A tyrosine on a β-strand sits near a helix lined with glutamates and greasy side chains, and together they make up much of the site explored here. The target is a DCD domain-containing protein from Planctomycetota, possibly just one domain of it, and the binder was a nanobody. Every structure and outcome below was computed, and nothing was measured.

The target sequence: MTSQTFIFECSSSTYLDCVEKNLFGSNKPWPLEIKTGDYLLLHHYEIGGLLGLWQATSNGGKNLVPKVWGGKFPYQVKVKLVIPKVTDVPKSVLKKLGIDAAIGRFDNCVDEDTAEDLIRSLLGAAS

The starting nanobody: DVQLVESGGGLVQPGGSLRLSCAASESIPNLFLVAWYRQGPGEQRELVAVIFRSGSTVYADSVKGRFTISRDNAKNMVYLLMSNLRPEDTAVYYCNRLQSEPWGQGTQVTVSS

Folding the sequences together gives this model.
């Protein structure tokens, strides 16, 4: 089947846990759709950039690591970093995905063309 | 679940050419992307090239203009055509879905006079 690409949001207060614990999480259940091998993007909405390309090392699940983030983000997936580069994302792409600063985290599975564009930007960024 | 097997490596003189092959256990058109990596002696594995299902490609700066990644869906293969080879290109080459375990055994390319 076709791989899917998901995008997660982080802030300055949650970023280090994502990177240090190799864990992404959400307060909504959509991560339960994630399968091992799916590609994941991490967007820092305060700074406005993509922080690497990641890949799921588990299926999505509830409370894979209990009490992380005080239990606020129980729908989780274990991850590994596969492109350790950072890039800006055009605001038009962010707006189309519903992750602009006007806020609302909407659908978190990106279409294939958008995923390709974002991955290309990461691969072209200075590390 | 997808197994990618590398072949086509060998000994080649500087300035020479070599084509590496990547065979998949599943249909290549079902893979969103395939990448070539290489690892030289004592070095970290580095990304060389990516080909997306769309046919679009990305190359590391060190190989742009010399290497060409391509795919043949009918043969279920991805290729890396390496031209104008340099001693610095000596490495074990791997194809992969972007650092996805497990890695294949790789194929050795040695560029030596």
């Amino acid at each position: 089947m076709t791989s899917q690409t998901f995008i997660f949001e982080c802030s300055s207060s949650t970023y280090l846990d994502c990177v240090e614990k190799n864990l992404f999480g959400s307060n909504k259940p959509w991560p339960l759709e994630i399968k091992t091998g799916d590609y994941l993007l991490l967007h820092h909405y305060e700074i406005g950039g993509l922080l690497g390309l990641w890949q799921a090392t588990s299926n999505g699940g509830k409370n894979l690591v209990p009490k992380v983030w005080g239990g606020k983000f129980p729908y989780q997936v274990k991850v590994k970093l596969v492109i350790p580069k950072v890039t800006d994302v055009p605001k038009s792409v962010l707006k189309k995905l519903g992750i602009d600063a006007a806020i609302g985290r909407f659908d978190n599975c990106v279409d294939e063309d958008t995923a390709e564009d974002l991955i290309r930007s990461l691969l072209g960024a200075a590390s | 679940d997808v197994q990618l097997v590398e072949s086509g490596g060998g000994l080649v003189q500087p300035g020479g050419s070599l084509r590496l092959s990547c065979a998949a256990s599943e249909s290549i058109p079902n893979l969103f992307l395939v990448a070539w990596y290489r690892q030289g002696p004592g070095e970290q594995r580095e990304l060389v090239a990516v080909i997306f299902r769309s046919g679009s490609t990305v190359y590391a700066d060190s190989v742009k203009g010399r290497f060409t990644i391509s795919r043949d869906n009918a043969k279920n293969m991805v290729y890396l055509l390496m031209s104008n080879l340099r001693p610095e290109d000596t490495a074990v080459y791997y194809c992969n879905r972007l650092q996805s375990e497990p890695w294949g055994q790789g194929t050795q390319v040695t560029v030596s006079s």

Numbering runs straight along each chain, with no antibody scheme. At the start, the nanobody's CDR1 bridged the target's Y39 and the helix carrying E112 to L123, CDR2 lay along that helix, and CDR3 reached the strands around Y39, K80 and V82. All swaps were in the nanobody, and each mutant was built on the best design so far, called the reference.

The first mutant was L33I, at a CDR1 leucine that rested against the target's Y39. Its interface was predicted to bind better, and it became the reference. Isoleucine kept Y39 and also reached the target's I119. Branching closer to the backbone probably let the same amount of hydrocarbon fit between strand and helix more snugly.

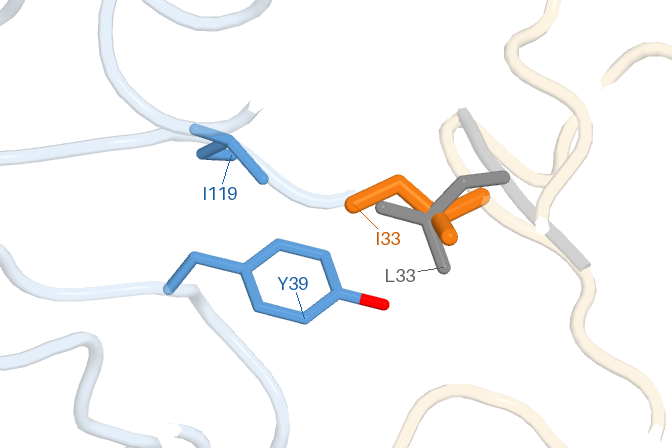
L33I beside the target's Y39 and I119, with the old side chain in gray, the new one in orange and target residues in blue. Here and below, any dashes link polar atoms that lie close in one sampled model; the discussion ignores those that don't recur across predictions.

Next came P29S/I33A/S100V. P29 had no lasting contact, I33 lay against the target's Y39 and I119, and S100 grazed its Q55 and K80. Predicted binding was severely impaired. S29 stayed clear and V100 leaned on Q55, while A33 lost both partners. Alanine was probably too short to fill that space, though the swaps were not separated.

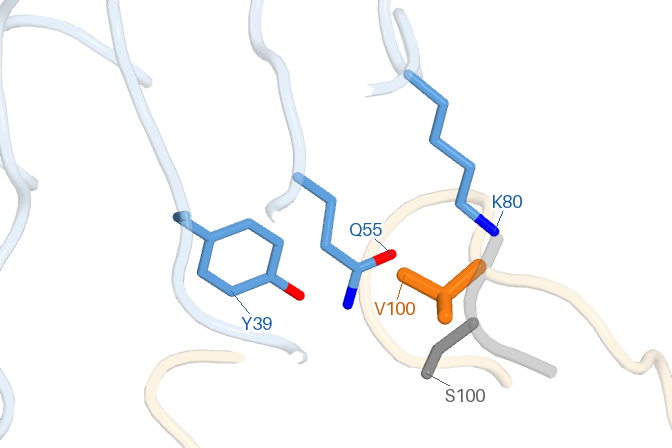
S100V with the target's Y39, Q55 and K80.

E26M/I33F/V50I changed I33 again, along with E26, which made no steady contact, and V50, which touched the target's L123. The expected effect on affinity was strongly detrimental. No reliable binding arrangement emerged, so there were no new contacts to read. Enlarging two interface side chains at once may have crowded the helix.

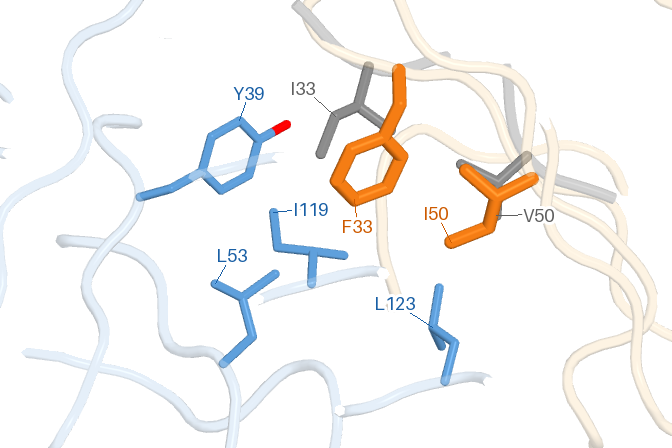
I33F and V50I with the target's Y39, L53, I119 and L123.

E26Y/I33R/S56N revisited positions 26 and 33 and replaced S56, which hydrogen-bonded to the target's E116 and R120. In the model, this seemed to hurt binding badly, and the nanobody could not be placed with confidence. Arginine is a plausible culprit, since a long, charged side chain would suit the greasy space between Y39 and I119 poorly.

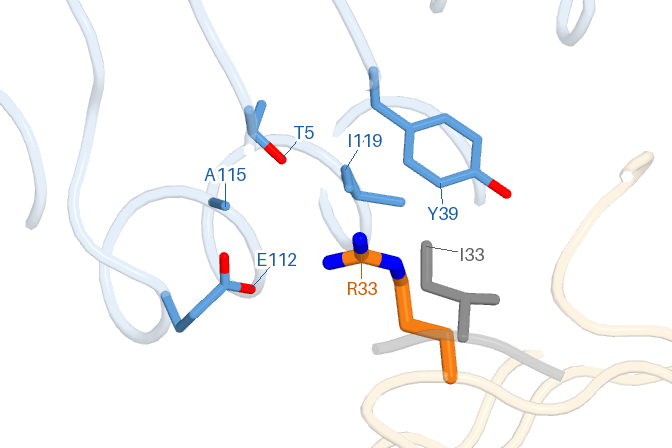
I33R among the target's T5, Y39, E112, A115 and I119.

In F32I/Q99E/S100L, the outgoing F32 had nestled among the target's Y39, E112, A115, E116 and I119. Q99 had rested on its V82, and S100 had brushed Q55 and K80. The model suggested far lower affinity than before and gave no dependable complex. Isoleucine may be unable to cover the surface that a flat ring spans, although the CDR3 swaps could share the blame.

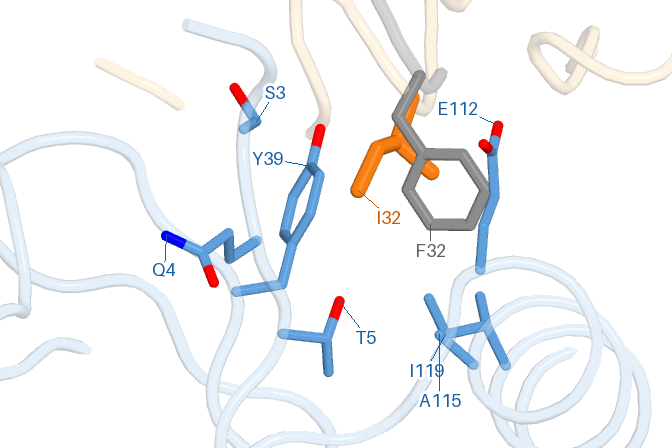
F32I with target residues including Y39, E112, A115 and I119.

I33A/R53K/Q99D altered I33's contact with the target's Y39 and I119, R53's salt bridge to E112, and Q99's contact with V82. This mutant was predicted to bind much worse. K53 kept the salt bridge and D99 still met V82, but A33 again lost hold of the target. Both alanine mutants therefore pointed to missing bulk at position 33 as a likely cost.

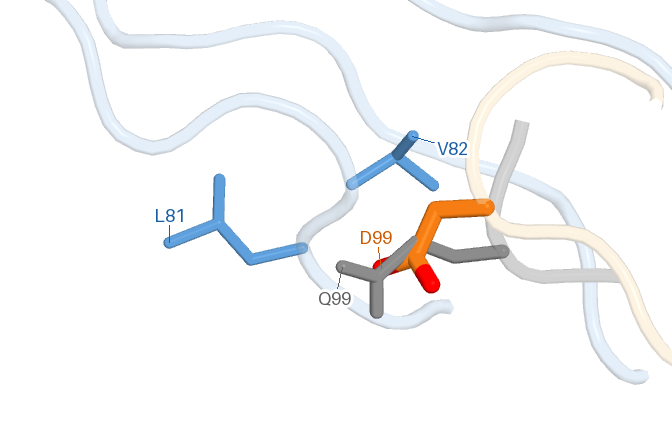
Q99D next to the target's L81 and V82.

P29S/L31I/Q99G combined swaps at two CDR1 positions lacking steady contacts with removal of the glutamine side chain that lay on the target's V82. Modelled binding improved, and all three swaps entered the reference. S29 and I31 stayed off the target, while G99 traded the V82 contact for a backbone hydrogen bond to the target's K80, a bond the starting design had also made. Glycine's flexibility may have helped CDR3 settle against the strand, but the CDR1 swaps could have contributed by shaping their loop.

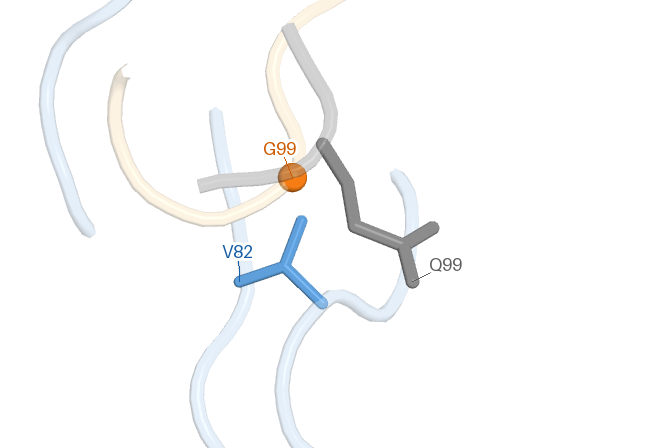
Q99G beside the target's V82.

F52M/R53N/S56T fell entirely within CDR2. F52 had pressed on the target's E116 and I119, R53 had touched T2 and paired with E112, and S56 had hydrogen-bonded to E116 and R120. The computed effect on affinity was highly detrimental, and no trustworthy arrangement was found. Losing an aromatic ring and a charge pair together may have left CDR2 too little grip on the helix.

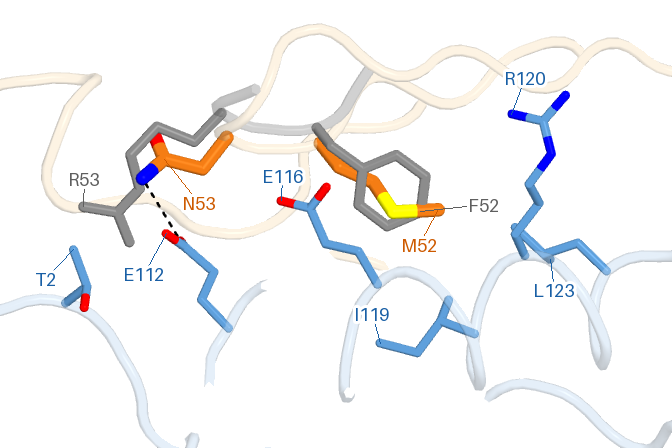
F52M and R53N with target residues including E112, E116, I119 and R120.

N30S/S56G/S100F replaced N30, which skimmed the target's M1 and T2, and two serines: S56, bonded to E116 and R120, and S100, now hydrogen-bonded to Q55. The combination looked binding-neutral in the prediction, so the reference stayed. S30 and G56 made only glancing contacts, while F100 spread over the target's G37, D38, Y39, Q55 and V82.

The rest of CDR3 shifted too. R97 gained hydrogen bonds to the target's S3 and G37 backbone, L98 moved from Y39 to the target's L53, and G99 lost its bond to K80. Gains and losses may have cancelled.

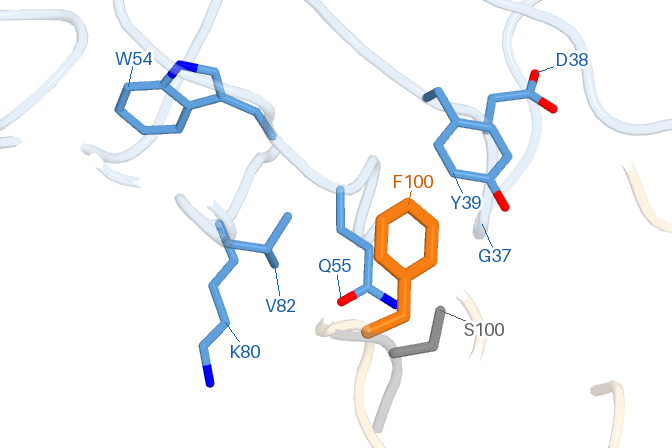
S100F with target residues including G37, D38, Y39, Q55 and V82.

F52I/S56N/V58S changed more of the residues along the helix: F52 on the target's E116 and I119, S56 bonded to E116 and R120, and V58 against R120 and L123. The model put affinity far below the reference's and could not settle on a complex. The smaller isoleucine and the polar serine probably took away too much nonpolar surface.

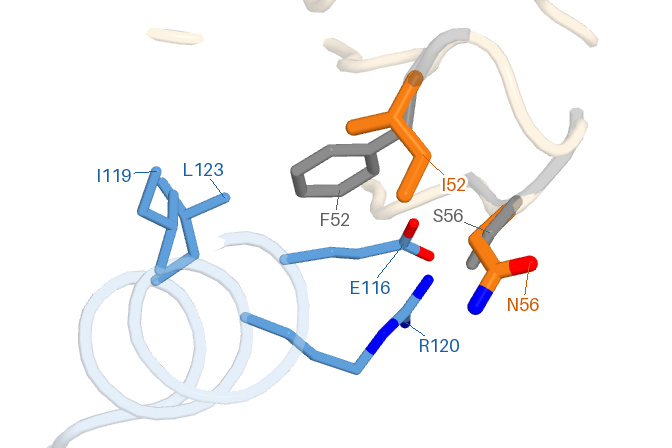
F52I and S56N, laid onto the earlier design's pose, with the target's E116, I119, R120 and L123.

N30H/R53H/S56Y put rings in place of N30, near the target's M1 and T2, R53, on T2 and E112, and S56, on E116 and R120. The interface was predicted to bind far worse. H30 leaned on M1, H53 offered E112 a hydrogen bond instead of a salt bridge, and Y56 lay on R120. Meanwhile the nanobody's T57 lost its backbone hydrogen bond to R120, and V58 lost touch with it too. The tyrosine may have displaced these neighbors, and histidine, being mostly uncharged, is a weaker partner for glutamate.

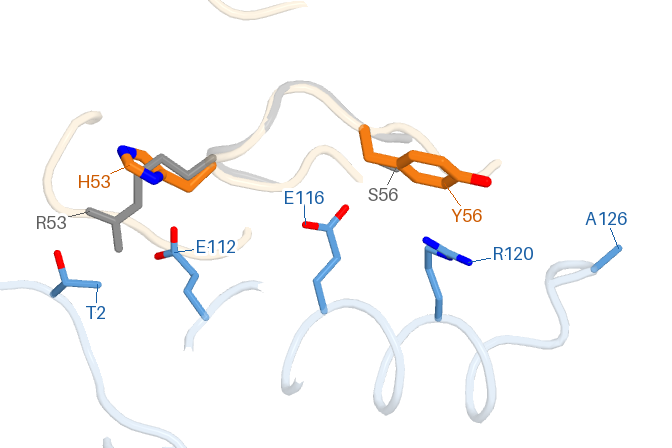
S56Y and R53H with target residues including E112, E116 and R120.

F32R/F52L/S56G exchanged both phenylalanines on the target's helix, one of which also reached Y39, and removed the S56 hydroxyl that bonded to E116 and R120. Computed binding was heavily impaired, with no credible placement of the nanobody. S56G had already appeared in a neutral mutant, so the lost rings were the likelier cause. Nearby glutamates might seem to invite an arginine at 32, but that position also faced the nonpolar A115 and I119.

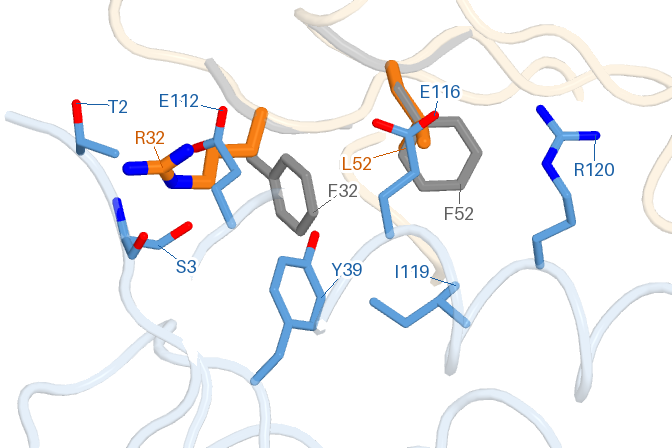
F32R and F52L, laid onto the earlier design's pose, with target residues including Y39, E112, E116 and I119.

F32L/R53K/S56I took on F32's contacts across the target's Y39 and helix, R53's with T2 and E112, and S56's with E116 and R120. The expected effect on affinity was very detrimental. K53 preserved the salt bridge, but L32 reached only E116. I56 sat on R120, and T57 and V58 both let go of that arginine, as they had with tyrosine at 56. New contacts from F52 to the target's L123 and from the S54 backbone to E116 did not compensate. Too little side chain at 32 and too much at 56 would fit this result.

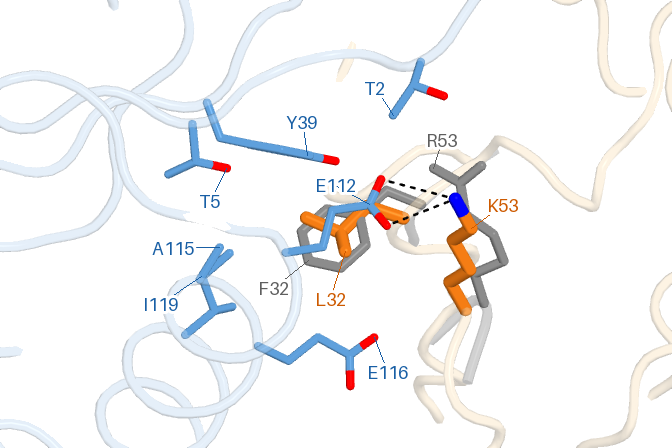
F32L and R53K with target residues including Y39, E112, A115, E116 and I119.

S100F was then tried alone, replacing the serine that hydrogen-bonded to the target's Q55. It seemed neutral for predicted binding and was not kept. The ring again covered G37, D38, Y39, Q55 and V82. The nanobody's L98 found the target's L53, and its E101 formed a salt bridge with K80. However, R97 and G99 lost their backbone hydrogen bonds to Y39 and K80, and L98 left Y39. The ring apparently gained its surface at the expense of the loop's existing hold.

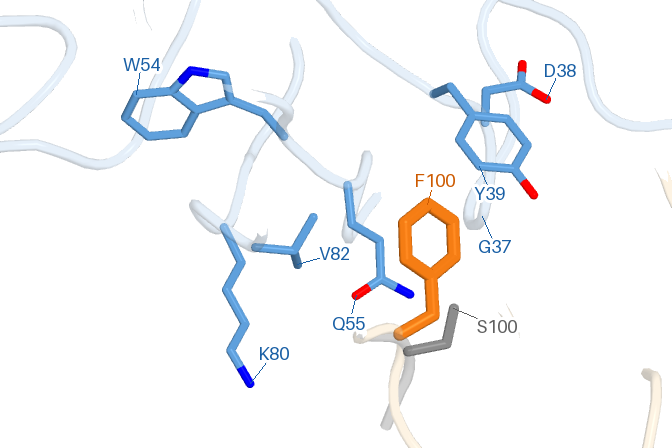
S100F with target residues including G37, Y39, Q55, K80 and V82.

V34L/S56G/S100F joined a swap at V34, which had no steady target contact, to those of the serines bonded to the target's E116 and R120 and to Q55. The model suggested higher affinity than before, and this mutant became the reference. L34 stayed off the target and G56 only grazed the helix. F100 touched just G37 and Q55, G99 kept its bond to K80, and L98 took over the backbone hydrogen bond to Y39 from R97 while resting on V82.

Since the two serine swaps had been neutral in combination with N30S, V34L may have made the difference by adjusting the nanobody's own packing. It was never tested alone, though.

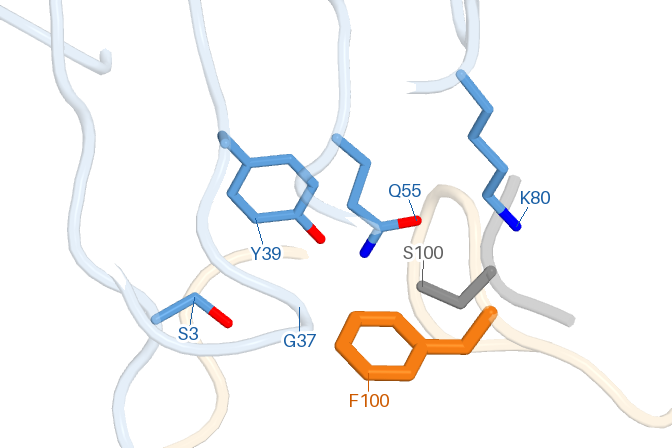
S100F with the target's S3, G37, Y39, Q55 and K80.

I31H changed a single CDR1 residue that had no lasting contact with the target. The mutant was predicted to bind worse. Histidine made no steady contact either, and the backbone hydrogen bond to the target's Y39 passed from L98 back to R97. The contacts do not really explain the drop, but a nonpolar residue here may help support the loop.

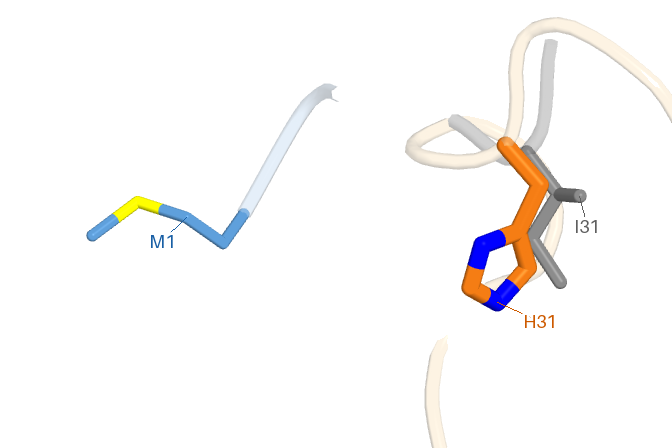
I31H with the target's M1.

I31L/V50T/L98G restored leucine at the noncontacting position 31 and changed V50, on the target's L123, and L98, which bonded to Y39 and rested on V82. Predicted binding was impaired. L31 stayed clear and T50 still met L123, but G98 merely skimmed the target's L53, V82 and I83. R97 picked up hydrogen bonds to S3, G37 and Y39, while G99 lost K80. The missing leucine side chain and a hydroxyl beside greasy L123 were both plausible costs.

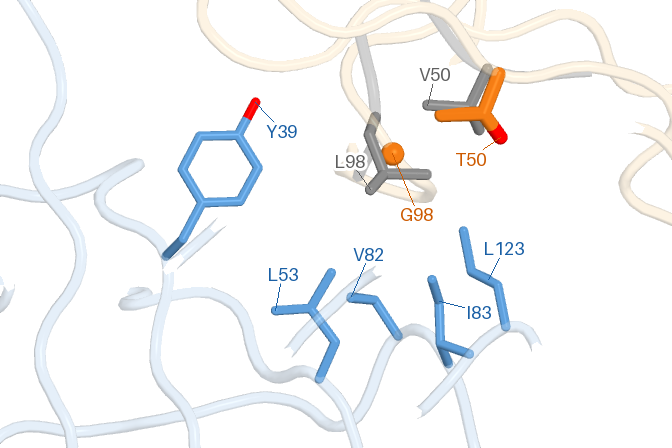
L98G and V50T with the target's Y39, L53, V82, I83 and L123.

N30K/F32Y/L98I replaced N30, whose backbone now hydrogen-bonded to the target's T2, F32 between Y39 and the helix, and L98 on Y39 and V82. The computed effect on affinity was detrimental. K30 only brushed T2, whereas I98 kept leucine's contacts and added packing on Y39. Y32 hydrogen-bonded to the backbone of E112 and E116 but lost A115 and I119. Its hydroxyl may have drawn the ring away from that nonpolar patch.

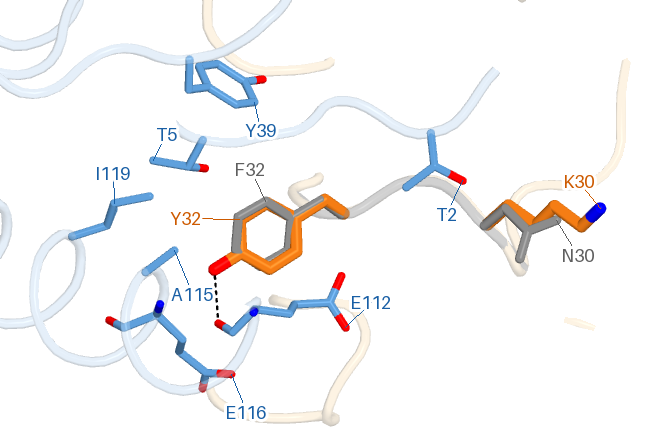
F32Y and N30K with target residues including T2, Y39, E112, A115, E116 and I119.

The best design overall was the V34L/S56G/S100F mutant, which differed from the start by P29S/L31I/L33I/V34L/S56G/Q99G/S100F. It was predicted to bind far better than the starting nanobody, with a confidently modelled interface.

Its sequence: DVQLVESGGGLVQPGGSLRLSCAASESISNIFILAWYRQGPGEQRELVAVIFRSGGTVYADSVKGRFTISRDNAKNMVYLLMSNLRPEDTAVYYCNRLGFEPWGQGTQVTVSS

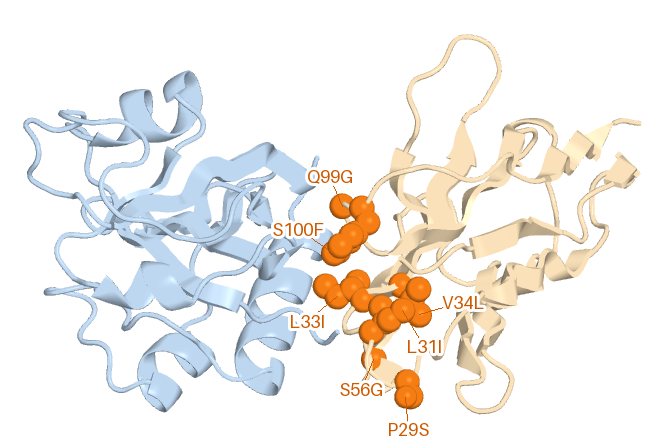
The final complex, with the target in pale blue, the nanobody in pale orange and side chains that differ from the start as orange spheres.

For this target, the predictions favor a nonpolar core between its Y39 and its helix, supplied by the nanobody's F32 and I33. Isoleucine at 33 was the only gain traced to a single swap. Along the helix they favor aromatic F52 on the target's E116 and I119, valines at 50 and 58 against L123, arginine at 53 opposite E112, and S54 bonded to E116. Position 56 did best as glycine or serine, leaving T57 and V58 room to reach the target's R120.

On the strands, the predictions favor backbone hydrogen bonds from the nanobody's L98 and G99 to the target's Y39 and K80, with leucine covering V82. Phenylalanine at 100 fitted but brought nothing by itself. The things to avoid appear to be replacing the phenylalanines at 32 and 52, putting a tiny, aromatic or charged residue at 33, adding bulk at 56, and placing histidine at 31. Most of those warnings come from combined swaps, so they are firmer as patterns than as verdicts on any one residue.